Client: The target is a PRD domain-containing protein from Propionispira, possibly just one domain of it.

Target sequence: MKTKVLQQILRDASLDAEGNVLLKKTLDDIEEILIDTRNCIPDERYLAVGHHMAEVIKRAQRGEVLAKIDQDTEDQIEGSYKEKSRNILTSLKSLGDTTTSSSEIILLAIHLQCASNGF

Starting minibinder: MSEEAKELIKEAFKARKNLKEFLKPFDKLLKIAYGDSEEAKELRKKVIESYKKGGNPFDYLDIVVLKLANQ

Consultant: All structures and binding effects discussed here are computed predictions, not measurements.

Client: The first trial makes the binder swaps K14→N + D62→N + K67→I. What happens?

Consultant: On the target, K14 grazes E44 and K67 grazes Q76, while D62, in helix 4, salt-bridges R45, hydrogen-bonds to H111 and touches C114. The trio comes out far behind in the prediction. N62 keeps hydrogen bonds but lacks the charge, and binder D59 loses its bond to target H111. Weakened polar pairing may be responsible.

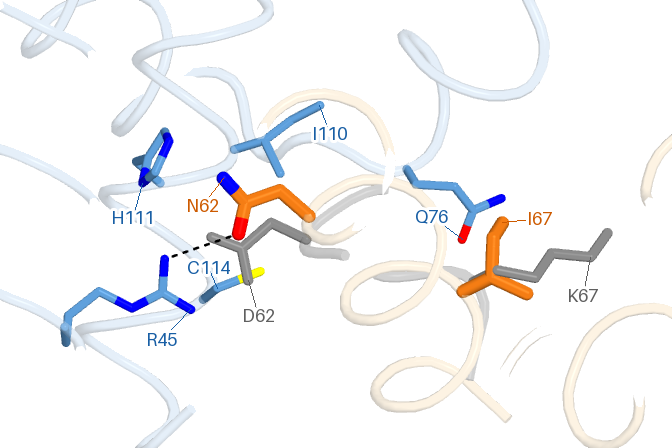
D62→N and K67→I near target R45, H111 and Q76, with old side chains gray, new ones orange and target residues blue. Dashes in these pictures mark polar contacts in a single prediction; the description keeps to bonds found in a majority of the models.

Client: And F13→M + D62→S?

Consultant: F13, in helix 1, rests against target R45, D62's salt-bridge partner. This pair comes out behind. M13 touches target E44 and R45, while S62 keeps only a hydrogen bond to R45. Either swap could be the cost.

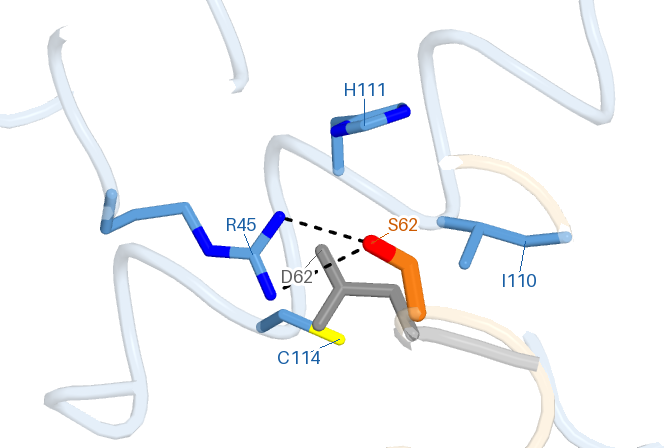
D62→S beside target R45 and H111.

Client: What about N56→H + F58→L?

Consultant: Loop residue N56 skims the target around H51 and H52, and F58, in helix 4, covers target A48. The prediction puts this variant behind. H56 meets H51 and L58 still reaches A48, though perhaps less fully than a ring does.

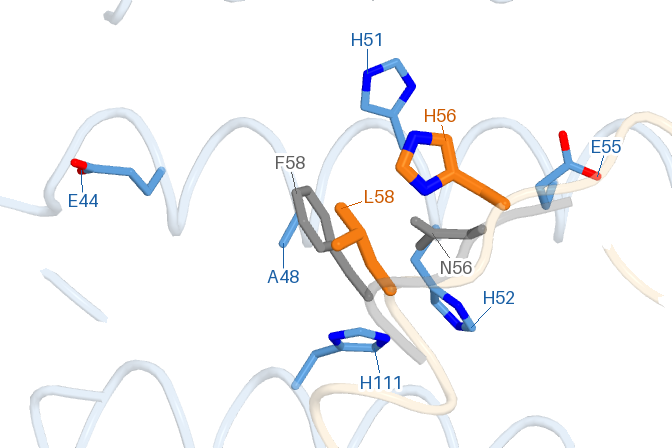
N56→H and F58→L near target A48, H51 and H52.

Client: Suppose F58→Q is made alone?

Consultant: Replacing the ring over target A48 leaves the design far behind. Q58 touches target A48 and H111, but a polar amide probably makes a poor cover for alanine's methyl group.

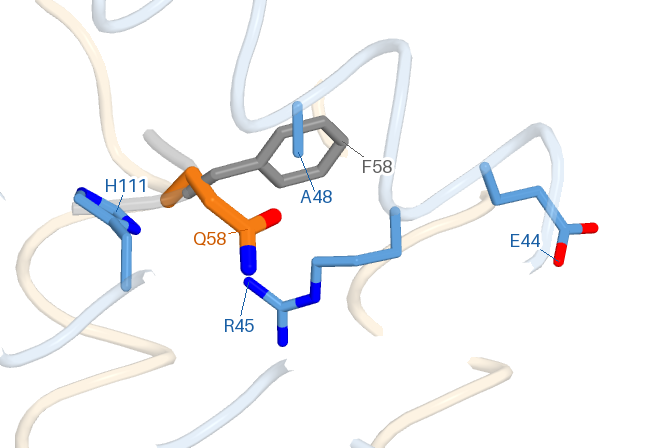
F58→Q beside target A48 and H111.

Client: How does V65→I fare?

Consultant: V65, in helix 4, lies against target C114 and F119. The swap comes out ahead in the prediction and gives the best design so far. I65 keeps both partners, and binder I9 now reaches F119 too. The extra carbon may fill this hydrophobic patch better.

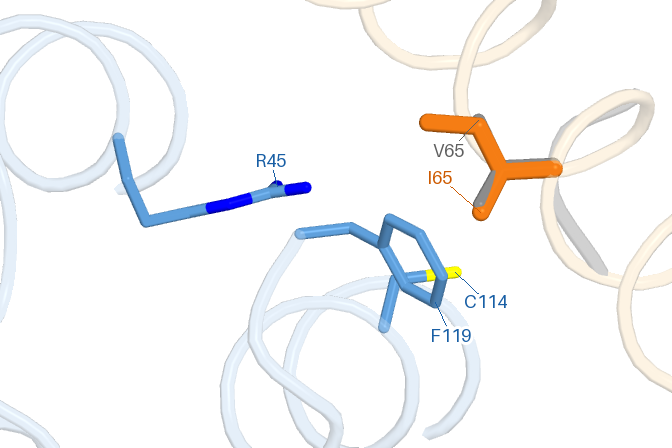
V65→I against target C114 and F119.

Client: With I65 carried forward, what about M1→Y + E39→D?

Consultant: M1, at the binder's tip, touches target F119, and E39, in helix 3, sits near the target's like-charged D70. The result is far behind. Y1 still meets F119 and D39 has no lasting partner, so the contacts don't explain the drop.

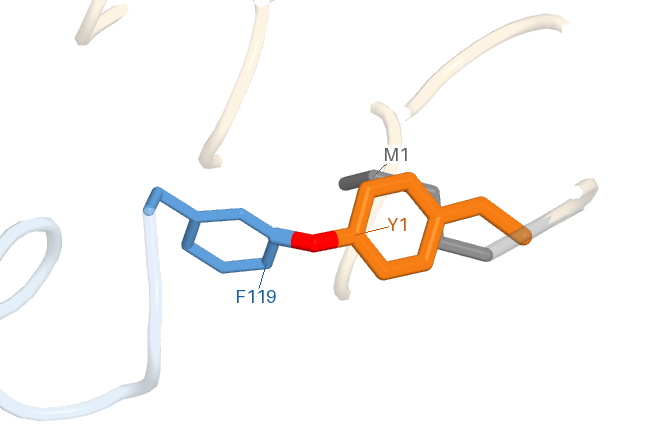
M1→Y beside target F119.

Client: Next is R16→N + N56→R + L66→E.

Consultant: Loop residue R16 leans on target L47, N56 skims the target's histidines, and L66, in helix 4, nestles against target Q76 and I110. These land far behind, with the binder docked differently. N16 loses contact, R56 approaches the target's like-charged R38, and E66 bonds to target H52 and H111. Charging a hydrophobic contact may help upset the original arrangement.

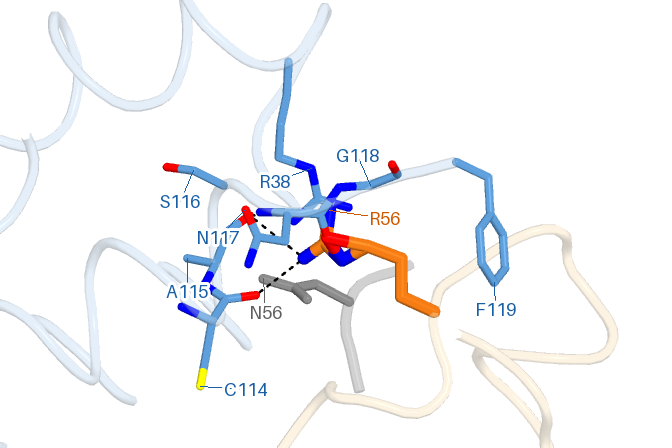
N56→R near target R38, C114 and N117, with the old binder laid onto the new pose.

Client: And R16→L + D62→L?

Consultant: R16 touches target L47, and D62 pairs with target R45 and H111. Again the prediction is far behind. L16 shifts to target H51, while L62 touches target I110, H111 and C114 without polar bonds. Leaving R45 unpartnered is a plausible cost.

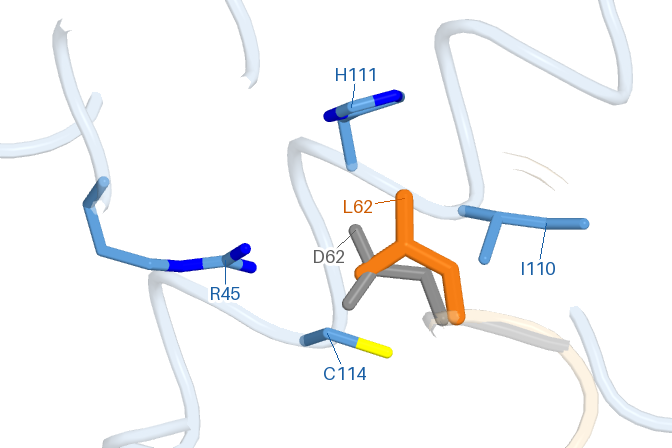
D62→L among target R45, I110, H111 and C114.

Client: What does D59→A + L66→M do?

Consultant: D59, in helix 4, hydrogen-bonds to target H52 and H111, and L66 contacts target Q76 and I110. The pair falls far behind. M66 keeps those partners and adds target I77, but A59 cannot bond to the histidines. Binder N56 takes them over, apparently without making up the loss, though neither swap is isolated.

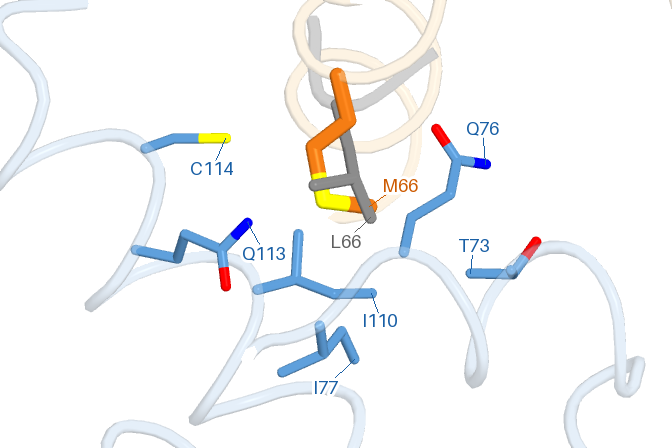
L66→M near target Q76, I77 and I110.

Client: How about R16→Y + E21→L + N56→A?

Consultant: R16 rests on target L47, E21 in helix 2 has no regular partner, and N56 brushes target A48, H51, H52 and H111. Together they come out ahead, becoming the best design so far. Y16 stays on L47, A56 settles against H51, and L21 remains uninvolved. Less polar contacts may suit this edge of the site.

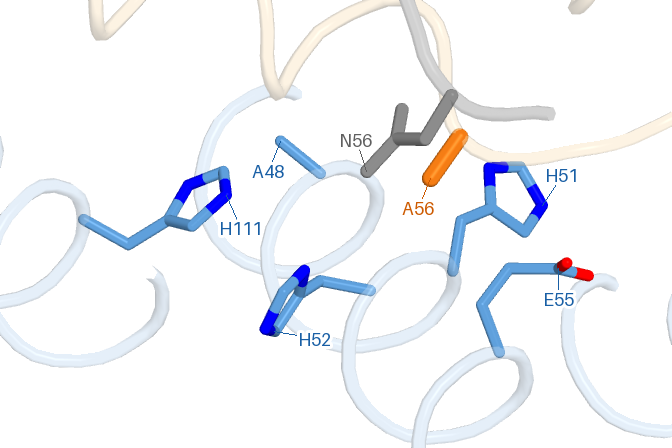
N56→A near target A48, H51 and H52.

Client: From that design, what if Y16→R goes back alone?

Consultant: Y16 lies on target L47, and the reversal comes out behind. R16 still reaches L47, but binder A56 loses target H51. So tyrosine itself contributes, probably because its ring suits leucine better than a flexible, charged chain does.

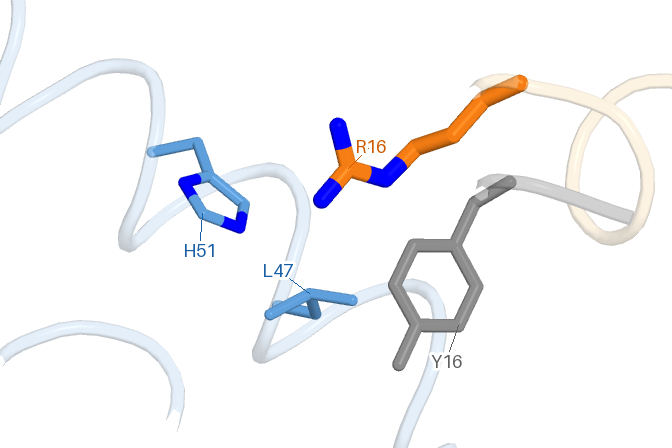
Y16→R beside target L47 and H51.

Client: And L66→R?

Consultant: L66 sits against target Q76 and I110. Arginine puts the design far behind in the prediction. R66 leaves both for target Q113 and C114, suggesting that a charged group fits poorly beside I110.

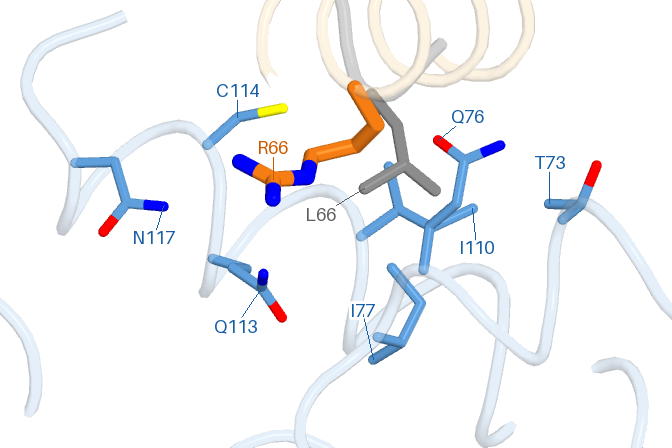
L66→R near target Q76, I110, Q113 and C114.

Client: What about undoing an earlier swap with I65→V?

Consultant: I65 contacts target C114 and F119. The prediction comes out about level, and I65 stays. Valine keeps both contacts, so isoleucine's earlier advantage seems to depend on the surrounding sequence.

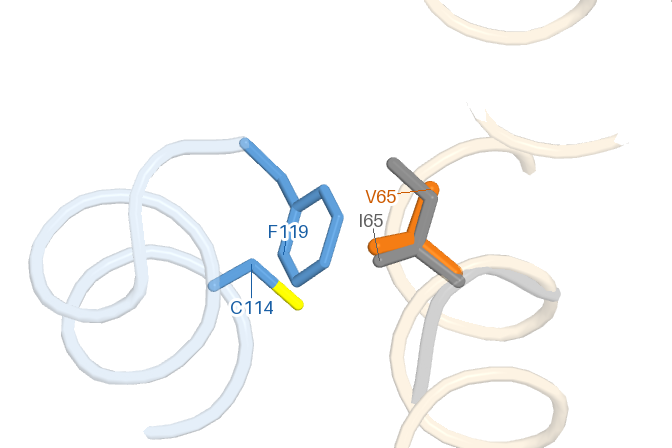
I65→V against target C114 and F119.

Client: Then F13→A + I65→M?

Consultant: F13 lies along target E44 and R45, while I65 spans target C114 and F119. This variant finishes far behind. A13 loses contact and M65 keeps only F119. Thinner packing at both sites is the likely cause, in unknown shares.

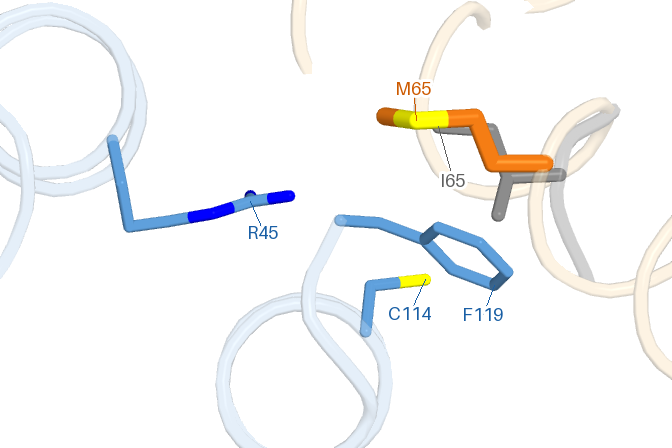
I65→M near target C114 and F119.

Client: What does F58→L do by itself?

Consultant: F58 covers target A48, and the swap comes out behind. L58 still touches A48. With glutamine's larger drop earlier, this suggests that hydrophobicity helps here and a broad ring helps more.

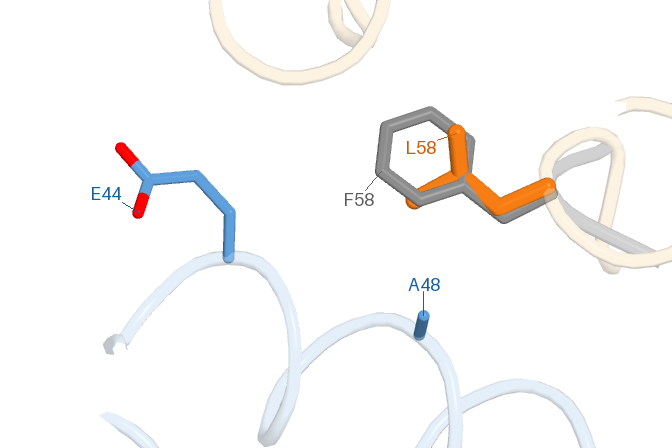
F58→L near target E44 and A48.

Client: And D62→S + A69→I?

Consultant: D62 bonds to target R45 and H111, while A69, in helix 4, now has no consistent partner. The prediction places the pair ahead, making it the best design so far. S62 keeps a hydrogen bond to R45, and I69 reaches target C114, N117 and F119. Binder K6 also gains F119, and F58 gains target L47. Added hydrophobic contact may outweigh the lost salt bridge, but neither swap is tested alone.

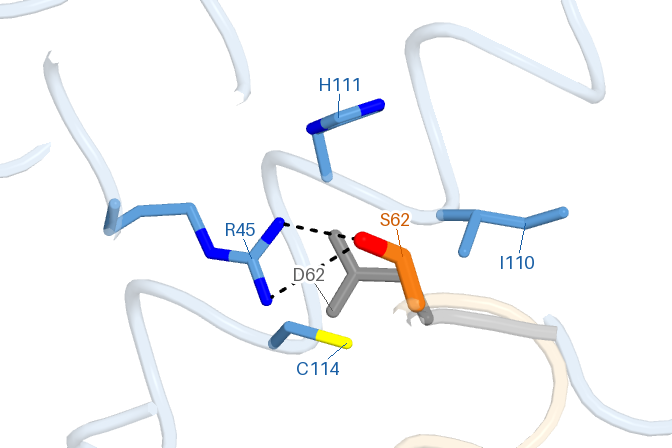
D62→S beside target R45 and H111.

Client: Keeping both, how does I9→M go?

Consultant: I9, in helix 1, touches target F119. The two versions come out roughly even, so I9 remains. M9 makes the same contact, and either hydrophobic chain seems adequate.

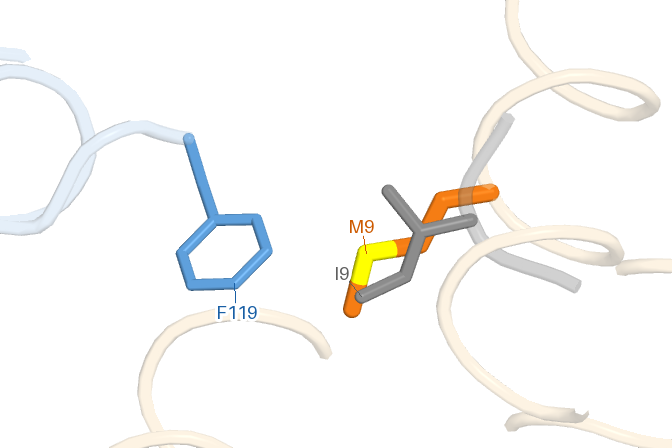
I9→M beside target F119.

Client: What about Y16→I + A56→N + S62→D?

Consultant: Y16 rests on target L47, A56 just brushes target H51, and S62 bonds to target R45. The combination comes out behind. D62 regains its salt bridge and its bond to target H111, but I16 loses L47 and N56 only skims the surface. Losing tyrosine probably contributes, given the earlier reversal, so this doesn't settle serine versus aspartate.

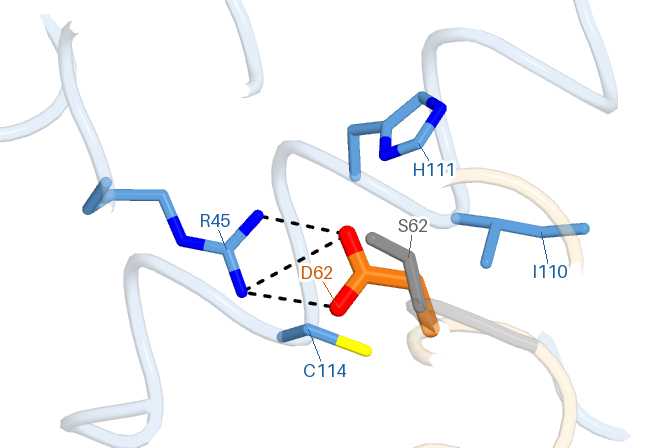
S62→D beside target R45, H111 and C114.

Client: Which design is best overall?

Consultant: The one carrying R16→Y + E21→L + N56→A + D62→S + V65→I + A69→I. It comes out far ahead of the start in the prediction, with a confidently modelled interface.

Final sequence: MSEEAKELIKEAFKAYKNLKLFLKPFDKLLKIAYGDSEEAKELRKKVIESYKKGGAPFDYLSIVILKLINQ

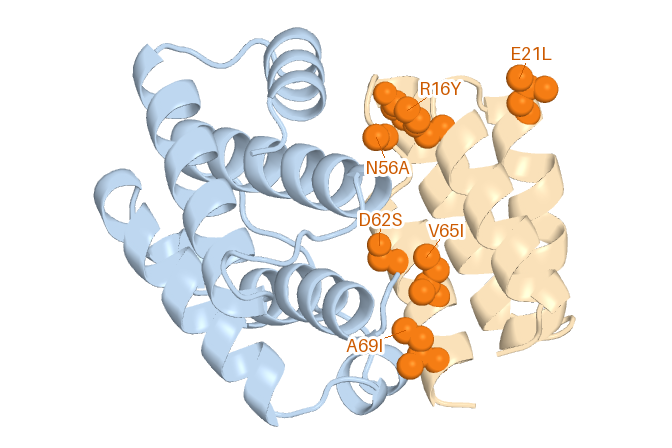
The final complex, with the target pale blue, the binder pale orange and side chains that differ from the start as orange spheres.

Client: So what does this target want from a binder?

Consultant: The predictions favor an interface carried mainly by binder helix 4, with aromatic and branched hydrophobic side chains around a few polar bonds. Single swaps support F58 over target A48, L66 against target I110 and Q76, and Y16 on target L47. Isoleucine or valine at binder position 65 suits target C114 and F119, a patch that I69 and a hydrophobic residue at position 9 also cover.

Combined swaps give weaker evidence for keeping F13 near target E44, a small residue at 56, and D59 bonded to target H52 and H111. Binder position 62 appears to suit serine or aspartate facing target R45, though asparagine's hydrogen bonds did not rescue its variant.

The predictions argue against charge at binder position 66, a polar or smaller side chain at 58, and giving up the ring at 16. Less certainly, they disfavor shrinking 13 or stripping the polar groups from 59 and 62.